Reading the variants of an antibody Fv against a DUF2642 domain-containing protein

The target is a DUF2642 domain-containing protein from Acidobacteriota: MEVTRALAALQPLYGKGNIEIVTQGGHRVRGIVRSMKTTQALTTPSVKVERADGEIVKIPFSSITEIINHNPPA

The starting Fv, with residues numbered sequentially along each chain, is: VH: QITLKESGPTLVKPTQTLTLTCTFSGFSLSTPGVGISWIRQPPGKALEWLALITWSGKTDNNPSLKSRLTVTKDTSKNQVVLTMTNMDPVDTATYYCARMQELILDEYWGQGTLVTVSS VL: DIQMTQSPSSLSTSVGDRVTITCRASQGINFFLAWYQQKPGKAPKLLIYEASNLYSGVASRFSGSGSGTDFTFTISSLQPEDVATYFCQQDYDLNWTFGQGTKLEIK

Computed backbone of the complex, before any changes:
């Protein structure tokens, strides 16, 4: 996913649980959106998702194909 | 060169509404991932996060103060405005605006402005 | 809200000494903790993010460690320019909250 599009989709989801990130190859990561990083040298633009077991998964924006919000509408 | 500066009244009477303006240069609030946060520090006390506004226009307020706080932006003027209602002497503090990248406060803060609330 | 408690509140030590400051969160925050330096009359400066990562341009004598609820900030060899107040911040969840600070002085 392109960086601007990924930021636009992910930044409003900060701290929200039940977010599912679908990656290339059909892999899925579900959890809480904790942080994003695009500005540090030698750092690939990425999101960190906290899974239910407390594991932090770092997902490159370039690998993201879909972002699914499983929360009820407000 | 990135700079931020807070402006507004330095003396406010109890019950009055405080309006502070953050004027910045060297970046745009239309840039994806950019945001502005307001933080205050009472004399000799901890920093307290107040509110944020993002490039997309999303706002969040400190829940203990949220009914008193409004944050707006004018992207064309490079300005963000904080409004805080019903000021009280306990609200006496130095007020800062600071830039955020991906909701992380970075090194770019204003110099701060001391707001005194007294009769 | 997640409360952040620092220890000690103040510290007086000598140039060249090792300085250790602790921060405790009222609940688990994983590694989502930052350390700041604030000199009198100045805005805070970010030193450490995500518990242990040095921010760009920060001197290597500064370090951080910890996860969960207990965090440590260390200055390996105190320099005169390190006189400041240091505080932690959790960025795990909104409302973002700060420790009360540790005032560091030189004897």
């Amino acid at each position: 996913m392109e960086v601007t599009r990924a930021l636009a989709a992910l930044q409003p989801l900060y701290g929200k649980g039940n977010i599912e990130i679908v990656t290339q190859g059909g892999h899925r990561v579900r959890g809480i959106v904790r942080s994003m990083k695009t500005t540090q040298a030698l750092t690939t633009p990425s999101v960190k998702v906290e899974r239910a077991d407390g594991e932090i998964v770092k997902i490159p924006f370039s690998s993201i194909t879909e972002i699914i919000n499983h929360n009820p509408p407000a | 060169q990135i700079t931020l500066k807070e402006s507004g009244p330095t003396l406010v009477k109890p019950t009055q509404t405080l309006t502070l303006t953050c004027t910045f240069s060297g970046f745009s609030l239309s840039t994806p991932g950019v945001g502005i946060s307001w933080i205050r520090q009472p004399p000799g006390k901890a920093l307290e996060w107040l509110a944020l506004i993002t490039w997309s226009g999303k706002t969040d307020n400190n829940p203990s103060l949220k009914s008193r706080l409004t944050v707006t932006k004018d992207t064309s003027k490079n300005q963000v405005v904080l409004t805080m209602t019903n000021m009280d002497p306990v609200d006496t503090a130095t007020y800062y605006c600071a830039r955020m990248q991906e909701l992380i406060l970075d090194e770019y803060w204003g110099q701060g402005t001391l707001v005194t609330v007294s009769s | 809200d997640i409360q952040m408690t620092q220890s000690p509140s103040s510290l007086s030590t000598s140039v060249g000494d090792r300085v250790t400051i602790t921060c405790r969160a009222s609940q688990g925050i994983n590694f989502f903790l930052a350390w700041y330096q604030q000199k009198p009359g100045k805005a805070p400066k970010l030193l450490i993010y995500e518990a242990s990562n040095l921010y760009s341009g920060v001197a290597s004598r500064f370090s951080g460690s910890g996860s969960g609820t207990d965090f440590t900030f260390t200055i390996s060899s105190l320099q005169p320019e390190d006189v400041a107040t240091y505080f932690c911040q959790q960025d795990y969840d909104l409302n973002w909250t700060f420790g009360q600070g540790t005032k560091l002085e030189i004897k």

Everything said here about structures and binding outcomes comes from computational prediction, with nothing measured.

1. The first variant combines VH P32I and VH L103I, and it is disfavored by the calculation relative to the starting design. In that design, VH Pro32 in CDR-H1 rests against target Thr4, while VH Leu103 in CDR-H3 lies against target Gln11 and Tyr14. The variant cannot be placed reliably on the target, so its new contacts are unknown. Isoleucine has the same atoms as leucine but branches closer to the backbone, which can change how it fits, although either edit could be responsible here. The starting design remains the running best.

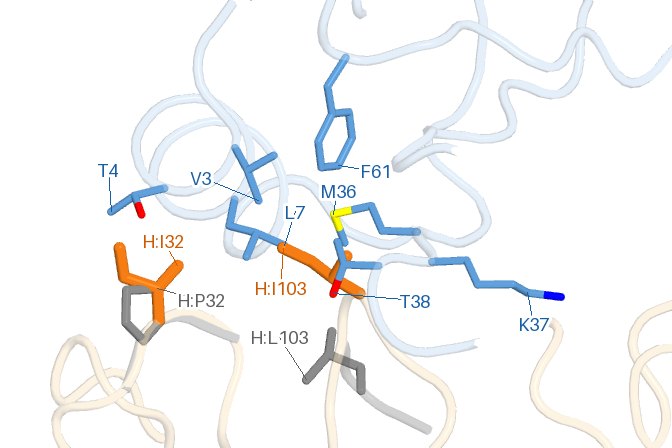
VH L103I and VH P32I are shown near target Thr4, Leu7, Met36 and Thr38, with the variant laid onto the earlier pose, old side chains in gray, new ones in orange and target residues in blue. In every panel, a dashed line is a polar contact in that particular model; the description keeps to bonds found in a majority of the models.

2. The edits VH K58Y, VH L105Y and VL D93E together are favored by the calculation. In CDR-H2, VH Tyr58 sits against target Pro12, as the lysine did. Aromatic rings often stack well on proline, so tyrosine may suit this helical spot better. VH position 105 in CDR-H3 has no lasting contact with either side chain. In CDR-L3, VL Glu93 only grazes target Tyr14 and Arg34, much like the aspartate. The unedited VH Glu102 also gains a hydrogen bond to the backbone of target Thr38. The gain cannot be assigned to one edit, and all three enter the running best.

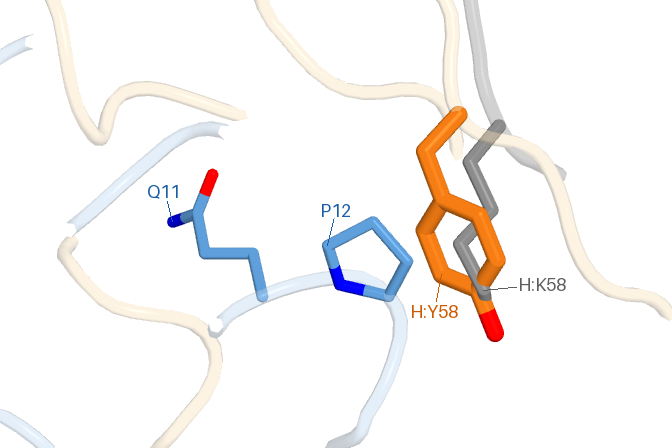
VH K58Y is shown beside target Gln11 and Pro12.

3. With VH E102G, VL Y49R and VL L94I, the variant is disfavored. VH Glu102 in CDR-H3 lies along target Met36, Lys37 and Thr38 and hydrogen-bonds to that threonine, whereas glycine merely brushes target Gln11 and Met36. Removing the side chain plausibly leaves this part of the interface underfilled. In the framework, VL Arg49 loses the faint contact that tyrosine makes with target Lys37. In CDR-L3, VL Ile94 meets target Tyr14 just as leucine does. The glycine causes the most visible loss, but its effect is not isolated, and none of the edits is kept.

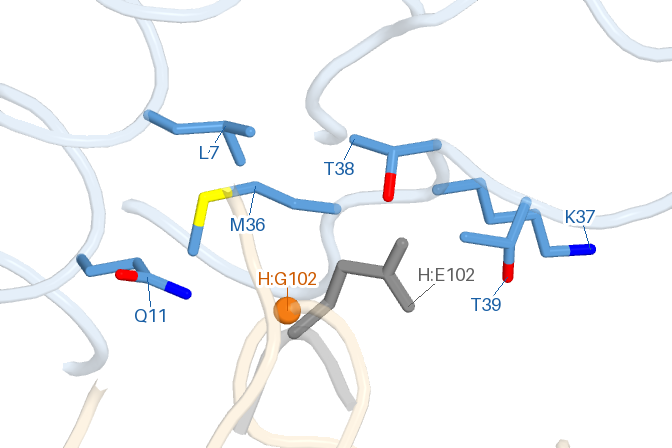
VH E102G is shown with target Gln11, Met36, Lys37 and Thr38.

4. Next come VH Y58I and VL E93D, a pair that the calculation strongly disfavors. In the running best, VH Tyr58 covers target Pro12 and VL Glu93 sits at the fringe of the interface. No dependable bound arrangement emerges for the variant. Since VL Asp93 is compatible with the starting interface, suspicion leans toward VH Ile58, which may be too short to reach the proline as lysine and tyrosine do. Variant 2 stays the running best.

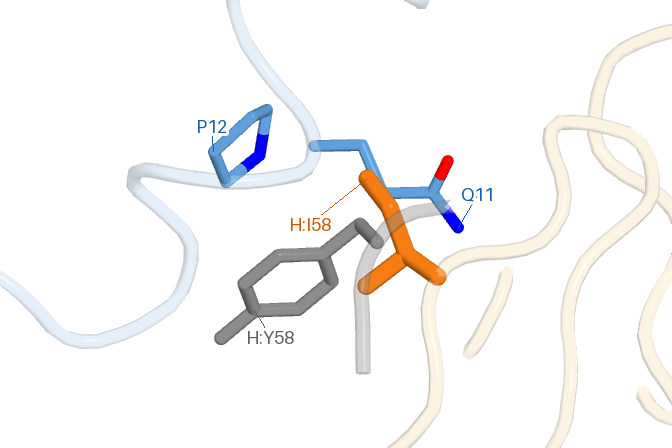
VH Y58I is shown next to target Gln11 and Pro12.

5. Pairing VH W55S with VL F32W gives a strongly disfavored variant. VH Trp55 in CDR-H2 spreads over Thr4, Leu7 and Ala8 of the target helix and hydrogen-bonds to target Gln11. VL Phe32 in CDR-L1 presses against the target's strand residues Arg34 and Ile56. Serine offers far less surface than the first ring, and tryptophan needs more room than the second. Either change could spoil the fit, but the modelled complex is too uncertain to show which. Both edits are dropped.

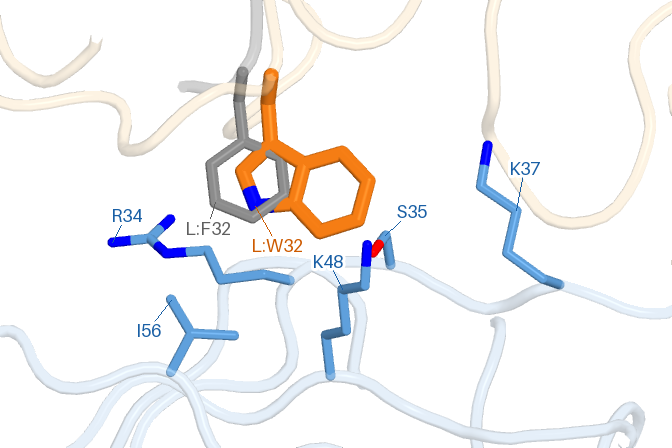
VL F32W, laid onto the earlier pose, is shown with target Arg34, Ser35, Lys48 and Ile56.

6. VH G33L, VL F32V and VL E50G are made together, and the calculation disfavors them by a wide margin. VH Gly33 in CDR-H1 hydrogen-bonds through its backbone to target Gln11, a close approach that leucine might obstruct. Valine would offer less cover than VL Phe32 for target Arg34 and Ile56. VL Glu50 in CDR-L2 forms a salt bridge with target Lys48 and a hydrogen bond to target Ser35, and glycine removes its charged side chain. Without a trustworthy placement of the variant, these possible costs cannot be separated. The running best is unchanged.

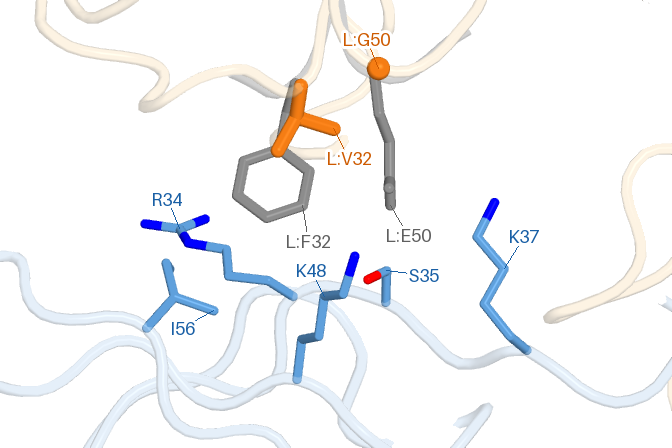
VL F32V and VL E50G, laid onto the earlier pose, are shown among target Arg34, Ser35, Lys48 and Ile56.

7. The combination of VH E102D, VH Y105E and VL F31Q is strongly disfavored. Aspartate keeps the charge of VH Glu102 but has less reach toward the target loop from Met36 to Thr38. Glutamine puts a polar amide where VL Phe31 in CDR-L1 meets the nonpolar target Ile56. VH Tyr105 has no persistent contact to lose at this stage, though glutamate adds a negative charge to CDR-H3. The prediction settles on no clear complex, so these remain chemical guesses, and the edits are discarded.

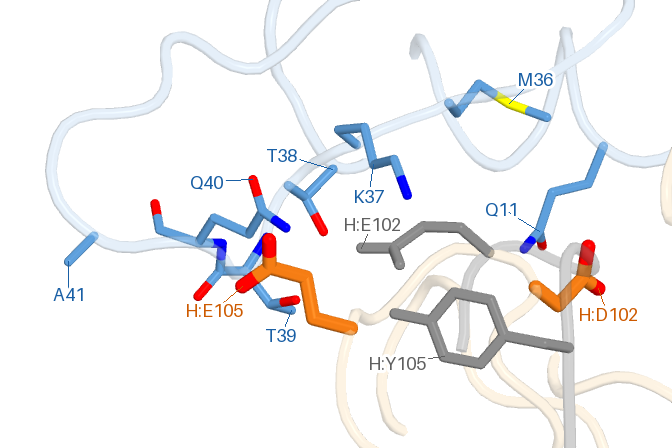
VH E102D and VH Y105E, laid onto the earlier pose, are shown with target Gln11 and the stretch from Met36 to Ala41.

8. This variant carries VH E102L and VL N30S, and the calculation favors it. The Fv shifts on the target. VH Leu102 gives up the glutamate's hydrogen bonds to target Thr38, leans on target Gln11 and bonds backbone to backbone with target Lys37. Its neighbor VH Leu103 leaves target Gln11 for the hydrophobic Leu7 and Phe61, and gains a main-chain hydrogen bond with target Thr38. There are costs as well. VH Gly33 and Trp55 lose their hydrogen bonds to target Gln11. In CDR-L1, VL Ser30 lacks the asparagine's bonds to target Glu50 and Gly54 and only skims target Ile56. The new seating of CDR-H3 probably outweighs these losses, although neither edit is tested alone. Both pass into the running best.

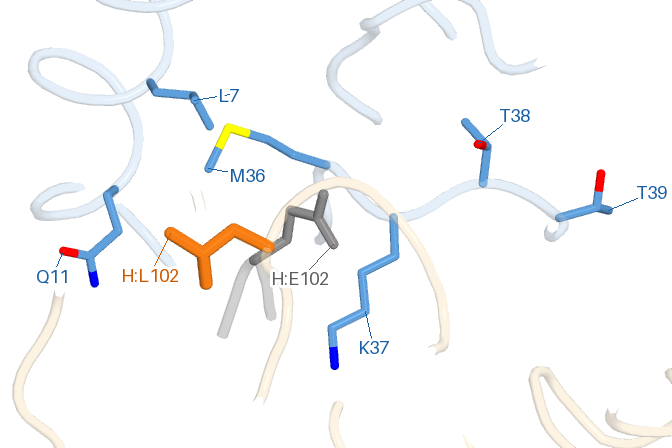
VH E102L is shown with target Leu7, Gln11, Lys37 and Thr38.

9. Adding VH L103Y and VL D91M is heavily disfavored by the calculation. VH Tyr103 lies against target Tyr14 and Met36, abandoning the leucine's contacts with target Leu7 and Phe61 and its backbone bonds to target Thr38. The losses spread along CDR-H3: VH Leu102 no longer bonds to target Lys37, and VH Tyr105 leaves target Lys37 and Thr38, on which it rests in the running best. In CDR-L3, VL Met91 keeps the aspartate's backbone hydrogen bond to target Tyr14. This pattern suggests that the larger ring at VH position 103 unseats the loop. Variant 8 remains the running best.

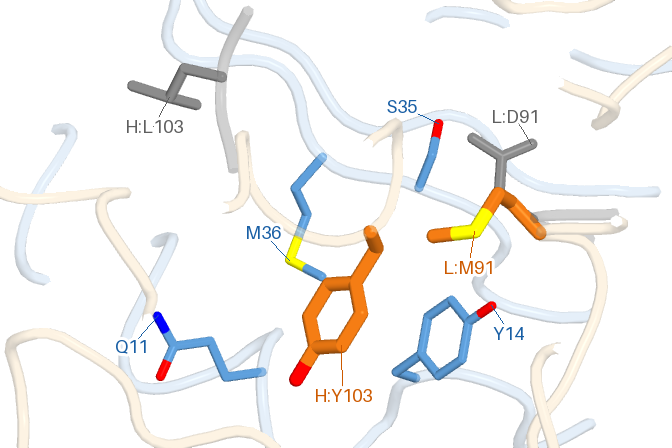
VH L103Y and VL D91M are shown with target Gln11, Tyr14, Ser35 and Met36, with the earlier binder laid onto the new pose.

10. Two edits in CDR-L3, VL Y92G and VL L94I, yield a disfavored variant. VL Tyr92 both lies against and hydrogen-bonds to target Arg34 and Glu50, a good use of a flat ring with a polar tip. Glycine retains only the backbone bond to target Arg34. VL Ile94 still contacts target Tyr14, while VH Leu102 loses its backbone bond with target Lys37. The missing tyrosine is the likelier cause, but VL L94I also appears in the disfavored variant 3 and cannot be cleared. Neither edit is retained.

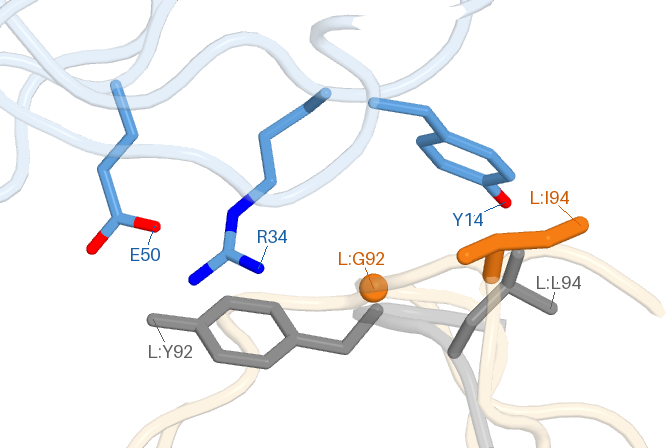
VL Y92G and VL L94I are shown beside target Tyr14, Arg34 and Glu50.

11. When VH L103F, VH Y105E and VL E93L are combined, the result is strongly disfavored. No reliable complex is obtained, so only the old contacts can guide us. Phenylalanine is hydrophobic like VH Leu103, but its rigid ring may fit poorly beside target Leu7 and Phe61. Glutamate removes the ring that VH Tyr105 lays on target Lys37 and Thr38. VL Glu93 has only glancing contact with target Tyr14 and Arg34, so its contacts say little about the outcome. The running best stands.

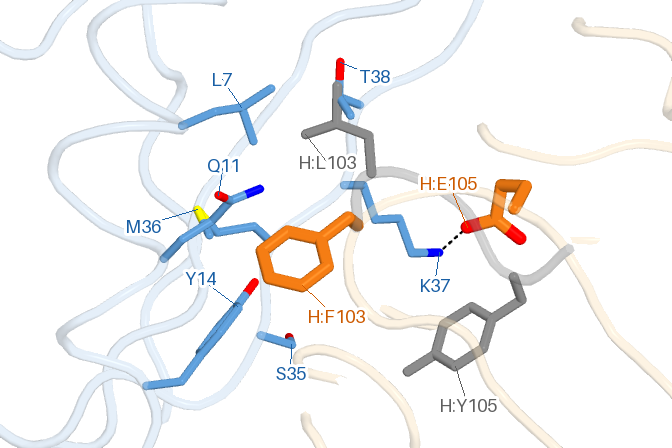
VH L103F and VH Y105E are shown with target Leu7, Tyr14, Lys37 and Thr38.

12. For VL Y49W with VL Y92F, the calculation returns a strongly disfavored result. VL Phe92 preserves the packing on target Arg34 and Glu50 and the backbone bond to Arg34, but loses the hydroxyl's hydrogen bonds to both. VL Trp49 extends the tyrosine's contact with target Thr39 to Thr38, while VH Tyr105 loses its own contact with target Thr38. Removing the whole VL Tyr92 side chain in variant 10 comes with a smaller penalty, so the hydroxyl alone seems an incomplete explanation. The tryptophan may also crowd CDR-H3. Both edits are left behind.

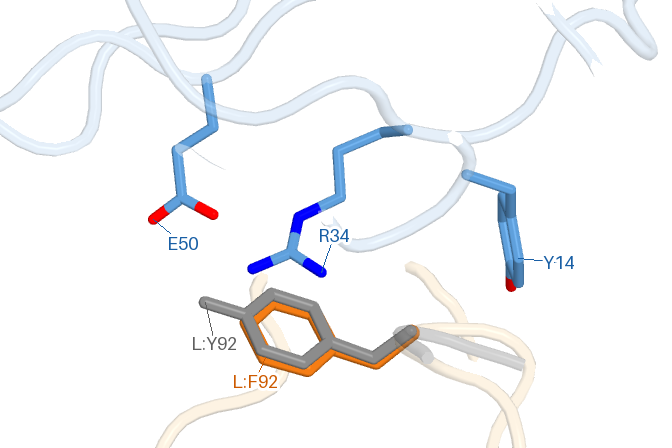
VL Y92F is shown with target Tyr14, Arg34 and Glu50.

13. VH P32V together with VL S30N is favored by the calculation. VH Val32 touches target Thr4 as proline does, so its contacts reveal no advantage. The restored VL Asn30 again hydrogen-bonds to target Glu50 and the backbone of target Gly54, and it settles against target Ile56. Its longer amide side chain appears to reach partners that serine cannot. This suggests that VL N30S is a passenger in variant 8, though the paired edits leave that unproven. Both new edits join the running best.

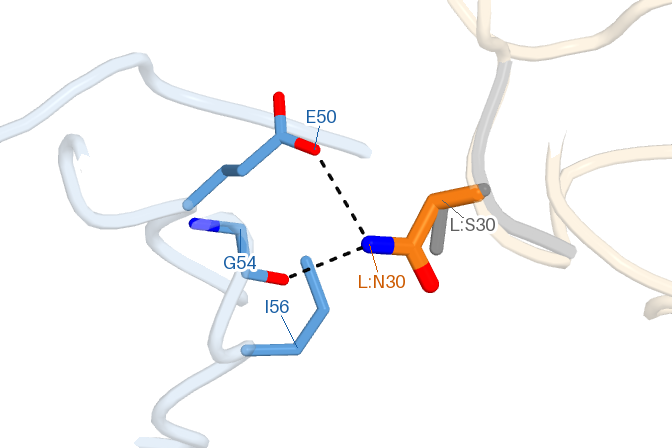
VL S30N is shown near target Glu50, Gly54 and Ile56.

14. A variant with VH Y105L and VL Y92R is disfavored by a large margin. By now VH Tyr105 rests on target Lys37 and Thr38 and hydrogen-bonds through its backbone to target Gln40, so a return to leucine may disturb an established fit. At VL position 92, arginine could in principle pair with target Glu50, but it would replace the tyrosine ring with a positive charge close to target Arg34. The variant's position is too poorly defined to check either idea, and the edits are not kept.

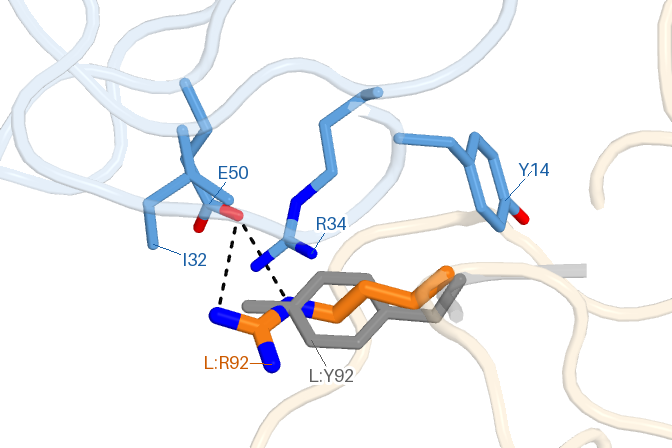
VL Y92R is shown with target Tyr14, Ile32, Arg34 and Glu50.

15. The edits VH W55M and VH Q101Y are strongly disfavored by the calculation. VH Trp55 now leans on target Leu7, and flexible methionine may be a poor substitute for its broad ring. VH Gln101 in CDR-H3 only just reaches target Lys37, but a bulky tyrosine there could alter the loop. With no credible bound structure, the contacts cannot settle the cause. The running best does not change.

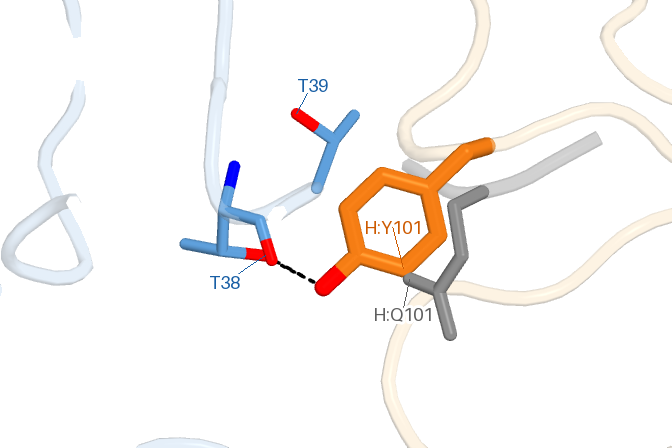
VH Q101Y is shown beside target Thr38 and Thr39.

The best design overall is variant 13, which the calculation strongly favors over the start and whose interface is predicted with confidence. It carries VH P32V, K58Y, E102L and L105Y, together with VL D93E. Its sequence is: VH: QITLKESGPTLVKPTQTLTLTCTFSGFSLSTVGVGISWIRQPPGKALEWLALITWSGYTDNNPSLKSRLTVTKDTSKNQVVLTMTNMDPVDTATYYCARMQLLIYDEYWGQGTLVTVSS VL: DIQMTQSPSSLSTSVGDRVTITCRASQGINFFLAWYQQKPGKAPKLLIYEASNLYSGVASRFSGSGSGTDFTFTISSLQPEDVATYFCQQDYELNWTFGQGTKLEIK

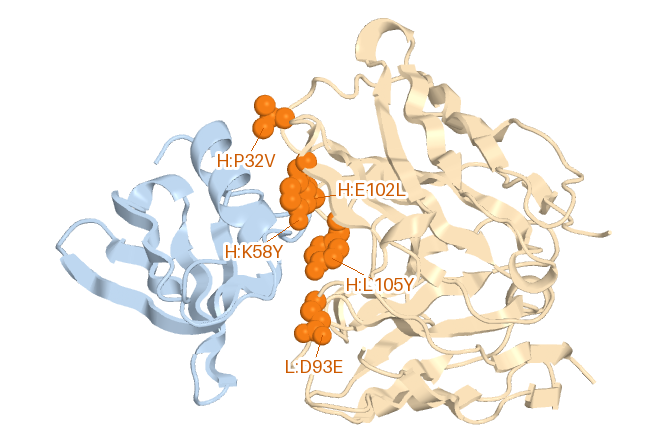
The whole final complex is shown with the target in pale blue, the binder in pale orange and the side chains that differ from the start as orange spheres.

Against the target's helical face and the loop around its Thr38, the predictions favor nonpolar and aromatic VH side chains supported by backbone hydrogen bonds. Leucines at VH positions 102 and 103 cover target Leu7, Gln11 and Phe61, with the main chain of VH Leu103 bonded to target Thr38. VH Ile104 meets target Thr43, and VH Tyr105 lies along target Lys37 and Thr38. Nearby, VH Val32 contacts target Thr4, VH Trp55 contacts target Leu7, and VH Tyr58 covers target Gln11 and Pro12.

Against the target's strands, the predictions favor VL rings mixed with well-placed polar groups. VL Phe31 and Phe32 cover target Lys48 and Ile56, and the acidic VL Glu50 pairs with that lysine. VL Asn30 bonds to target Glu50 and Gly54, while VL Tyr92 engages target Arg34 and Glu50. Target Tyr14 is held by VL Leu94 and Trp96 and by the backbones of VL Asp91 and Glu93.

Because every variant combines edits, the warnings are inferences. The predictions argue against aromatic rings or isoleucine at VH position 103, glycine or aspartate at VH position 102, and replacing the rings at VH positions 55, 58 and 105. In VL, they argue against replacing Tyr92 or Phe31, resizing Phe32, enlarging Tyr49 and stripping the side chain from Glu50.